# Mutations in a minibinder against bacterial glutathione reductase

Target, bacterial glutathione reductase: MNLELIRNALSSSDSESIQTLLDDEETVFWVDWREEDDVLVEYCEEILQTGELSAEELDADNEAGFELFVQYQERRIKVPLETGEGDRHITLVSINQVLKPDYEIRFCIDSNGSDTLAFLPLPTTDWQALESEFGEAVDKHFYRLSDKPNLFTDQVNF

Starting binder: ELEELFLDFLEKVRDVFAFFDFDLEAFAEIAAGLTDEERFDYFIEYVDQAMDSFYAQRKSRRSPDRKEKKKIFKSLLRMKRRIIKAREEAR

Predicted complex (target, then binder):
Amino acid sequence: MNLELIRNALSSSDSESIQTLLDDEETVFWVDWREEDDVLVEYCEEILQTGELSAEELDADNEAGFELFVQYQERRIKVPLETGEGDRHITLVSINQVLKPDYEIRFCIDSNGSDTLAFLPLPTTDWQALESEFGEAVDKHFYRLSDKPNLFTDQVNF
Amino acid sequence: ELEELFLDFLEKVRDVFAFFDFDLEAFAEIAAGLTDEERFDYFIEYVDQAMDSFYAQRKSRRSPDRKEKKKIFKSLLRMKRRIIKAREEAR
């Protein structure tokens, strides 16, 4: 991951700096709503390089035929899928839950407006340092994930 | 640079052909008759249709071709982002 690209985007807010950040696949990962949920965990691990973040799909007697678990260190949680169907948003929220308090994924607001959205995972200490240095600018560019709104299915105004 | 992007797109569409009945020659002939602005939209629409088809045709998550489908899907996603970026820069 490249903190300098993030700092450049926060300091300038110009489209070139933002585009450079969003194009760096070692810093930001992209999620399309048609992707499988377990792949999101792989994308996040490719950036964070924790060596300890993984996903497990197990056969289940439900409509989708599977359940999804996310694991980090000794913590393992089941992604709360309503019907056993996939949900990229709730999977991202679940990744954040298992990574807490070491890391946090935030939504890159500048990627909004398409079927494919960008996300930035960082150590929480790096988020705190960025917030200390740039204040409000962090919230202009990076949105904290919660159960609602669903970034892929809901209309969200930023 | 746009011509290279469009040629690279046509090459990647060939990979999708292995999974769908697709007439690459007809697709390229249509694209050749479009303006750059129309090509951006045409290629983006094609990528979305391909992604929709992969999603609709998803097999058992244990099927032997699942890894290949993930690679093709990721390649299409990267190409879609490149086309969208080029369209924004051209505006």
């Amino acid at each position: 991951m490249n903190l300098e690209l993030i700092r450049n985007a926060l300091s300038s807010s110009d489209s070139e700096s933002i585009q450079t950040l969003l194009d760096d696949e070692e810093t930001v990962f992209w999620v399309d709503w048609r992707e499988e949920d377990d792949v999101l965990v792989e994308y996040c691990e490719e950036i964070l390089q924790t060596g300890e973040l993984s996903a497990e799909e197990l056969d289940a007697d439900n409509e989708a035929g599977f359940e999804l678990f996310v694991q980090y260190q000794e913590r393992r949680i089941k992604v709360p899928l309503e019907t056993g169907e996939g949900d990229r948003h709730i999977t991202l929220v679940s990744i954040n839950q298992v990574l807490k308090p070491d890391y946090e994924i935030r939504f890159c607001i500048d990627s909004n407006g398409s079927d494919t959205l960008a996300f930035l995972p960082l150590p929480t200490t790096d988020w705190q340092a960025l917030e200390s240095e740039f204040g409000e600018a962090v919230d202009k560019h990076f949105y904290r994930l919660s159960d609602k709104p669903n970034l892929f299915t809901d209309q969200v105004n930023f | 640079e746009l011509e290279e992007l469009f040629l690279d797109f046509l090459e990647k569409v060939r990979d999708v052909f292995a999974f769908f009945d697709f007439d690459l020659e007809a697709f390229a002939e249509i694209a050749a008759g479009l303006t750059d602005e129309e090509r951006f939209d045409y290629f983006i629409e094609y990528v979305d249709q391909a992604m929709d088809s992969f999603y609709a045709q998803r097999k058992s998550r244990r099927s032997p071709d699942r890894k290949e489908k993930k690679k093709i899907f990721k390649s299409l996603l990267r190409m879609k982002r490149r086309i969208i970026k080029a369209r924004e820069e051209a505006r």

All structures and binding outcomes here are computed predictions, not measurements.

## Trial 1: R61Y

Given R61Y, binding is expected to be essentially unaltered. The binder's loop residue Arg61 forms salt bridges with target Glu57 and Asp59, whereas tyrosine makes no lasting contact. A new bridge from binder Lys70 to target Glu36 may compensate. The starting design remains the baseline.

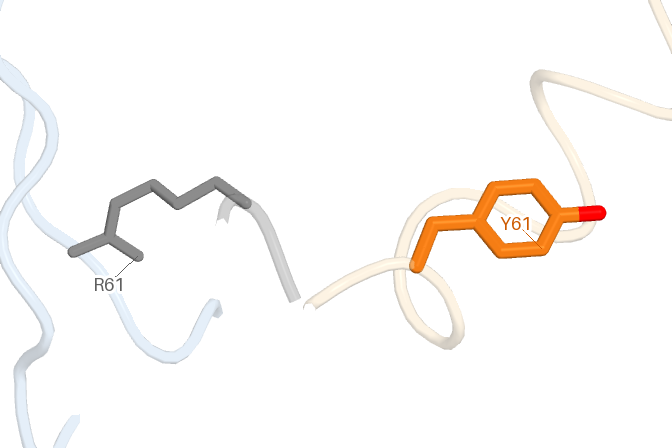
R61Y, with the old binder overlaid on the new pose; old side chains are gray, new ones orange and target residues blue, though none is near enough to appear here. In every panel, a dashed line is a polar contact in that particular model; a bond that most other predictions lack is treated as absent in the text.

## Trial 2: R66M+K85F

Predicted binding after R66M+K85F is reduced, and both helix 4 mutations are dropped. Methionine loses Arg66's salt bridges to target Glu36, Asp38 and Glu57. Phenylalanine trades Lys85's bridge to target Asp23 for packing against Leu22, Asp23 and Trp30. Removing positive charge opposite acidic residues probably hurts, though neither mutation is isolated.

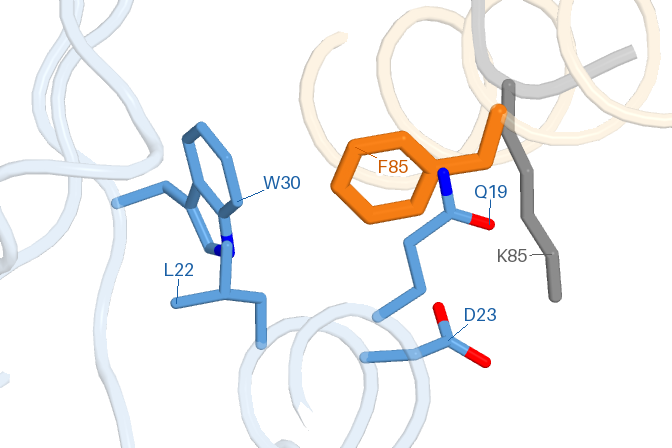
K85F with target Gln19, Leu22, Asp23 and Trp30.

## Trial 3: K74N+K85H

If the binder takes on K74N+K85H, its engagement is predicted to be impaired. These helix 4 lysines form salt bridges with target Glu46 and Asp23, respectively. Their replacements hydrogen-bond to target Tyr43 and Asp23, which may be a poor substitute for charge pairing. Neither is kept.

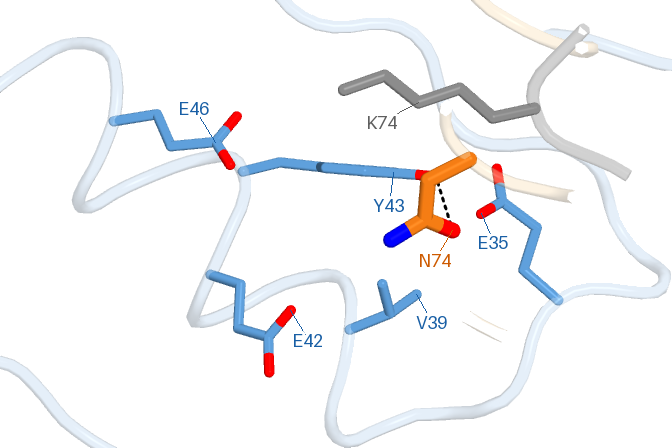
K74N with target Glu35, Val39, Glu42, Tyr43 and Glu46.

## Trial 4: S60E

Against the baseline, S60E gives stronger modelled binding and is carried forward. Neither serine nor glutamate at this loop position contacts the target consistently. Elsewhere, binder Arg58 gains a hydrogen bond to the backbone of target Glu85 but nears the like-charged target Arg88. Binder Lys70 gains packing against target Glu36, while binder Arg66 loses its bridge to target Asp38. These mixed changes do not clearly explain the gain.

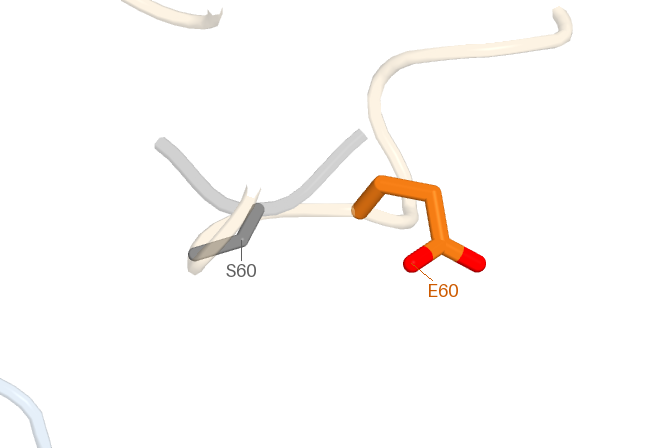
S60E, with no target residue close enough to draw.

## Trial 5: R81V

Given R81V, binding is expected to be greatly diminished, so the baseline stands. On binder helix 4, Arg81 lies against target Trp30 and pairs with Asp23. Valine keeps the tryptophan contact but cannot form a salt bridge. New contacts from binder Lys80 to target Asp32 and Thr116 apparently fail to compensate.

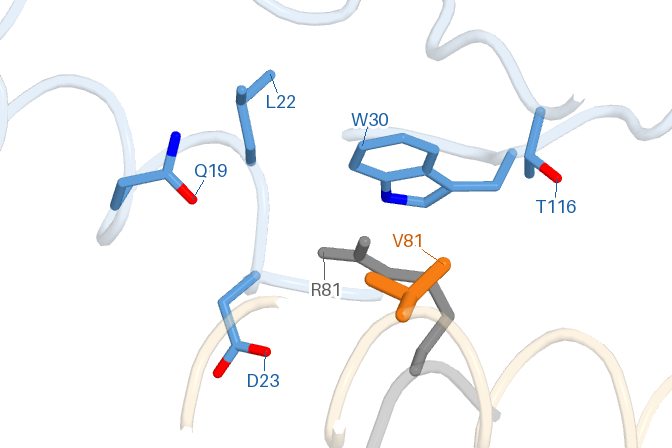
R81V with target Gln19, Leu22, Asp23, Trp30 and Thr116.

## Trial 6: K70M

Computed binding after K70M is reduced, and lysine stays. Methionine preserves this helix 4 position's packing against target Val39 but loses the salt bridges to Glu36 and Asp38. The binder also shifts, and its Arg81 no longer pairs with target Asp23, suggesting that Lys70's charge helps position the helix.

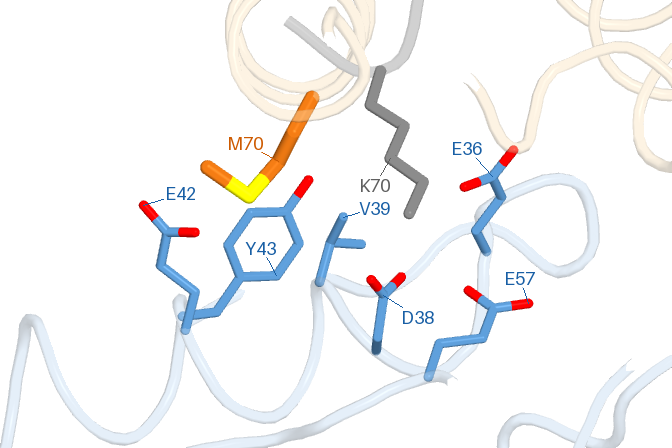
K70M with target residues including Glu36, Asp38 and Val39.

## Trial 7: F73E+K74R

If the binder takes on F73E+K74R, its engagement is predicted to be enhanced, and both helix 4 mutations join the baseline. Arg74, like lysine, rests against target Tyr43 and pairs with Glu46. Glu73 gives up phenylalanine's packing against target Asp32, Arg34 and Glu35.

Binder Leu77 moves off target Thr116 and onto Asp32 and Glu35, and binder Arg66 regains target Asp38. Binder Arg58 and Arg81, however, lose their respective bonds to target Glu85 and Asp23. The rearrangement may underlie the gain, but neither mutation can be credited alone.

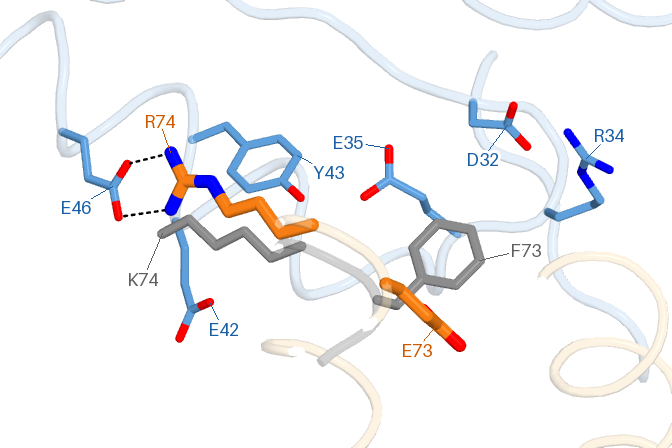
F73E+K74R with target Asp32, Arg34, Glu35, Glu42, Tyr43 and Glu46.

## Trial 8: R81V

Against the updated baseline, R81V gives far weaker modelled binding and is rejected. Binder Arg81 now pairs with target Glu25 while still lying against Trp30. Valine lacks both its reach and its charge, but the variant cannot be placed reliably, so its contacts are unknown.

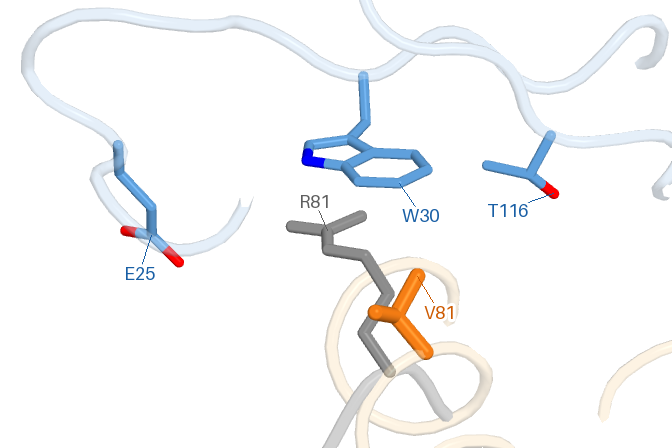
R81V with target Glu25, Trp30 and Thr116.

## Trial 9: T35G

Given T35G, binding is expected to be sharply diminished, and threonine is retained. Neither residue at this binder loop position holds a target contact, and a new bridge from binder Lys80 to target Asp115 does not explain the loss. Glycine's flexibility may destabilize the binder's own fold.

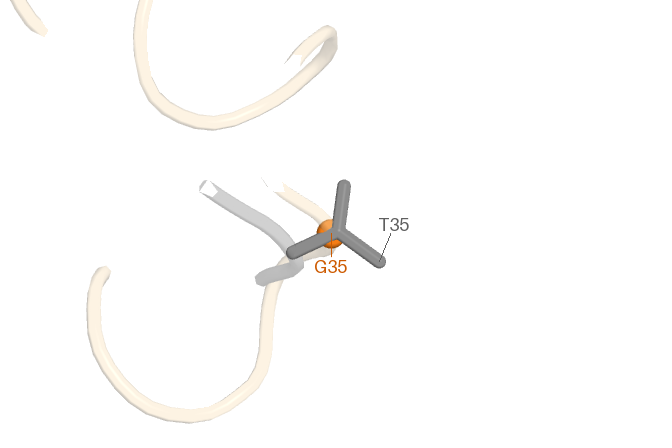
T35G, with no target residue near enough to show.

## Trial 10: R58S

Predicted binding after R58S is greatly reduced, leaving the baseline unchanged. Arg58, on binder helix 3, hydrogen-bonds to the backbone of target Arg34 and packs against Glu35 and Glu36. Serine is probably too short to reach this target loop, although no dependable bound structure is obtained.

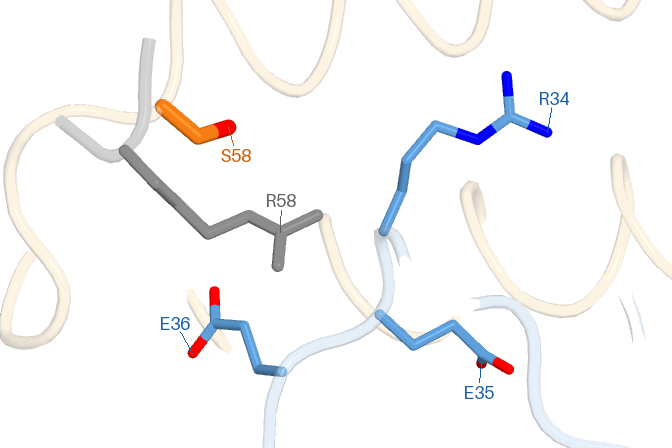
R58S overlaid on the earlier design's pose, with target Arg34, Glu35 and Glu36.

## Trial 11: K59Y+R81V

If the binder takes on K59Y+R81V, its engagement is predicted to be severely impaired. The mutations remove the charges that link loop residue Lys59 to target Glu85 and binder Arg81 to target Glu25, and the variant's placement is uncertain. R81V alone already gives a large loss, so the effect of K59Y is unresolved. Both are discarded.

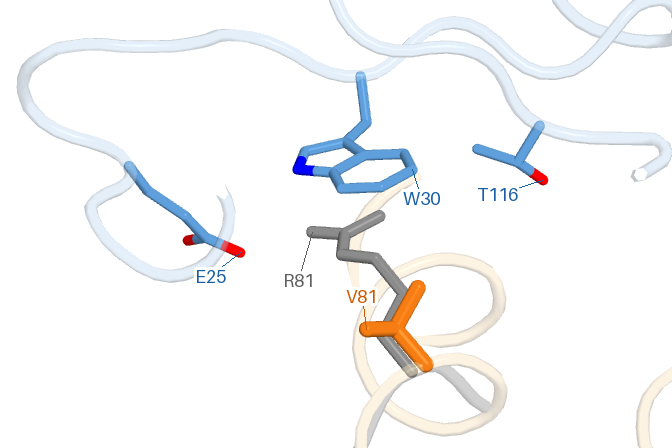
R81V overlaid on the earlier design's pose, with target Glu25, Trp30 and Thr116.

## Trial 12: R81I

Against the baseline, R81I gives far weaker modelled binding and is not kept. No reliable binding mode emerges. Isoleucine offers more hydrophobic surface than valine but is equally unable to pair with target Glu25, suggesting that a little extra bulk cannot replace arginine's length and charge.

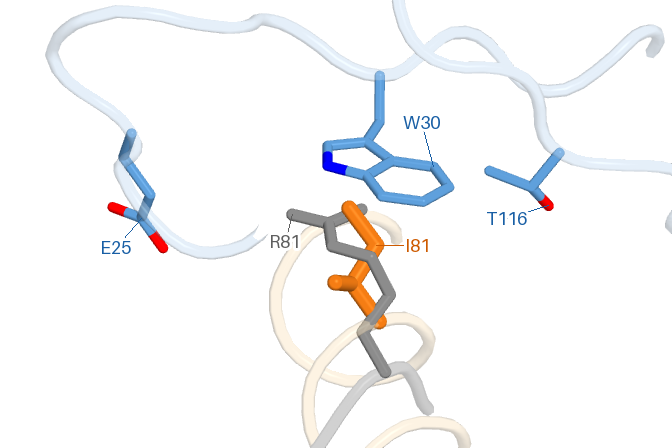
R81I with target Glu25, Trp30 and Thr116.

## Trial 13: E88R

Given E88R, binding is expected to improve, and the mutation enters the baseline. Glu88, near the end of binder helix 4, has no stable target partner. Arginine packs against target Gln19 and forms a salt bridge with Asp23, so the charge reversal plausibly suits this acidic patch. The gain comes even though binder Lys85 loses its own bridge to that aspartate and binder Tyr55 loses a hydrogen bond to target Glu85.

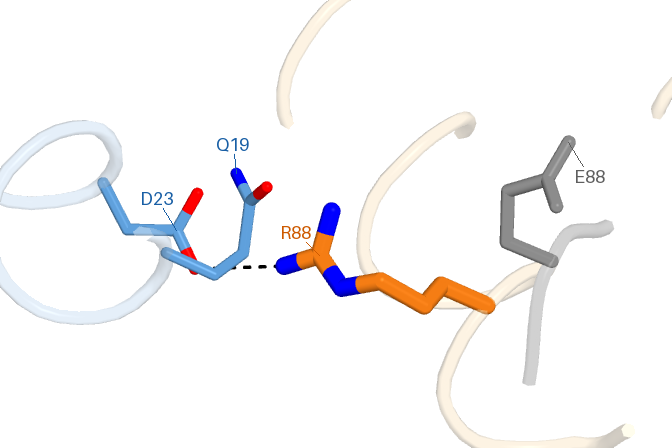
E88R with target Gln19 and Asp23.

## Trial 14: R81V

Computed binding after R81V is again greatly reduced, and the mutation is dropped. Binder Arg81 still contacts target Glu25 and Trp30 in the baseline, while the valine variant has no well-defined placement. The binder's new Arg88 apparently does not make Arg81 dispensable.

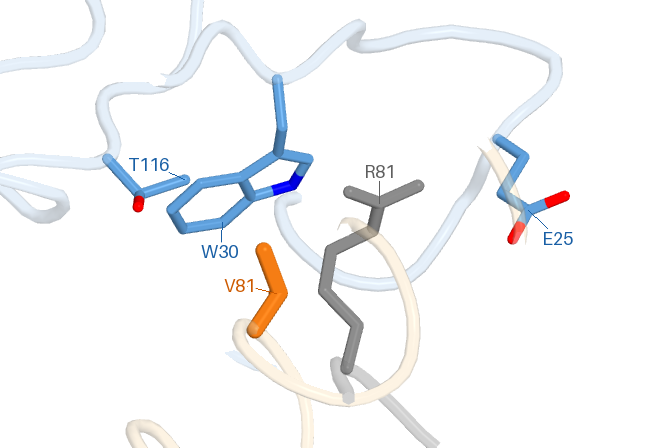
R81V beside target Glu25, Trp30 and Thr116.

## Trial 15: V16A+R81V

If the binder takes on V16A+R81V, its engagement is predicted to be heavily impaired, so neither is adopted. Position 16, on helix 1, makes no persistent target contact with either side chain. Val81 touches target Trp30 but loses the bridge to Glu25. Binder Lys80 gains bridges to target Asp32 and Asp115, and binder Lys85 replaces Arg88 as the charge partner of target Asp23. R81V could account for the loss, leaving the role of V16A unknown.

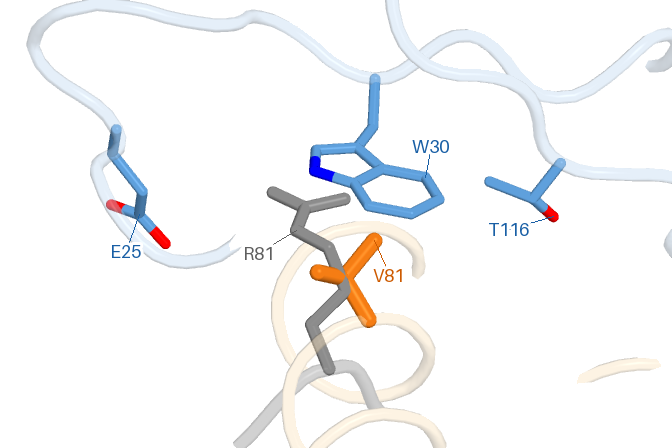
R81V with target Glu25, Trp30 and Thr116 nearby.

## Trial 16: R88F

Against the baseline, R88F gives weaker modelled binding, and arginine is retained. Phenylalanine loses the contacts with target Gln19 and Asp23. Binder Lys85 and Tyr55 recover their bonds to target Asp23 and Glu85, respectively, but this seems insufficient. The result suggests that arginine contributes more than the mere removal of glutamate's negative charge.

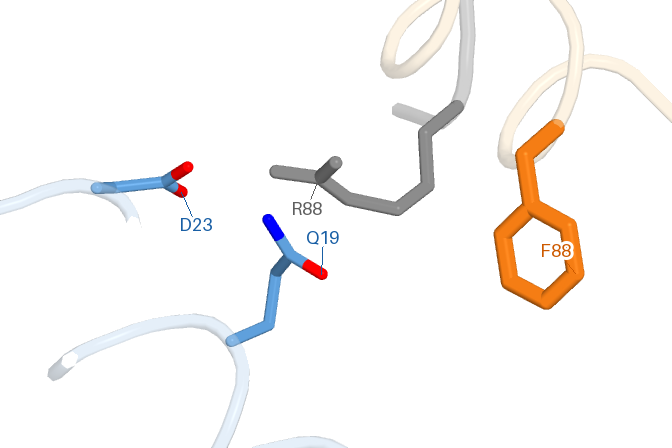
R88F with target Gln19 and Asp23.

## Final design: S60E+F73E+K74R+E88R

The best design overall: ELEELFLDFLEKVRDVFAFFDFDLEAFAEIAAGLTDEERFDYFIEYVDQAMDSFYAQRKERRSPDRKEKKKIERSLLRMKRRIIKARREAR

It is predicted to bind far better than the starting design, and its interface is modelled with confidence.

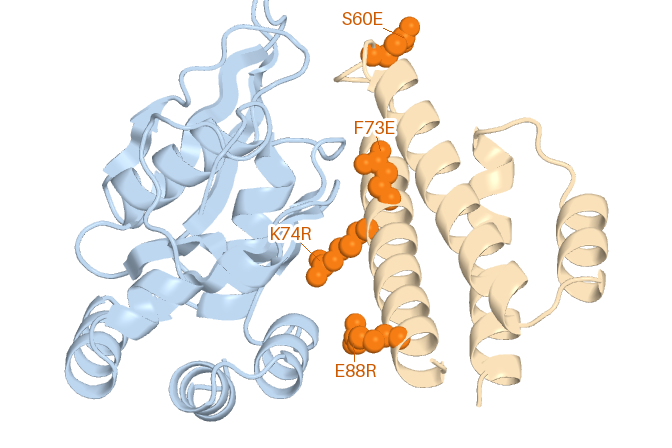
The final complex, with the target pale blue, the binder pale orange and side chains that differ from the start as orange spheres.

## What this target wants from a binder

The predictions favor long, positively charged side chains along binder helix 4, facing a largely acidic surface. The best-supported position is Arg81, which combines packing against target Trp30 with a salt bridge to Glu25. Packing and charge pairing likewise coincide at binder Lys70 (target Val39, Glu36 and Asp38), Arg74 (target Tyr43 and Glu46) and Arg88 (target Gln19 and Asp23). Binder Arg66 adds salt bridges, and Leu77 adds packing.

On helix 3, the predictions favor arginine at position 58, reaching the backbone of target Arg34 and Glu35. Binder Asp48 and Asp52 pair with target Arg34, and binder Met51 and Tyr55 pack against it, though these positions are untested. Away from direct contacts, binder Glu60 is favored, and Glu73 is accommodated alongside Arg74.

The predictions argue against valine or isoleucine at binder position 81, serine at 58 and glycine at 35. They also disfavor exchanging helix 4 salt bridges for neutral side chains, even where packing survives, whereas loop position 61 tolerates tyrosine in the starting design.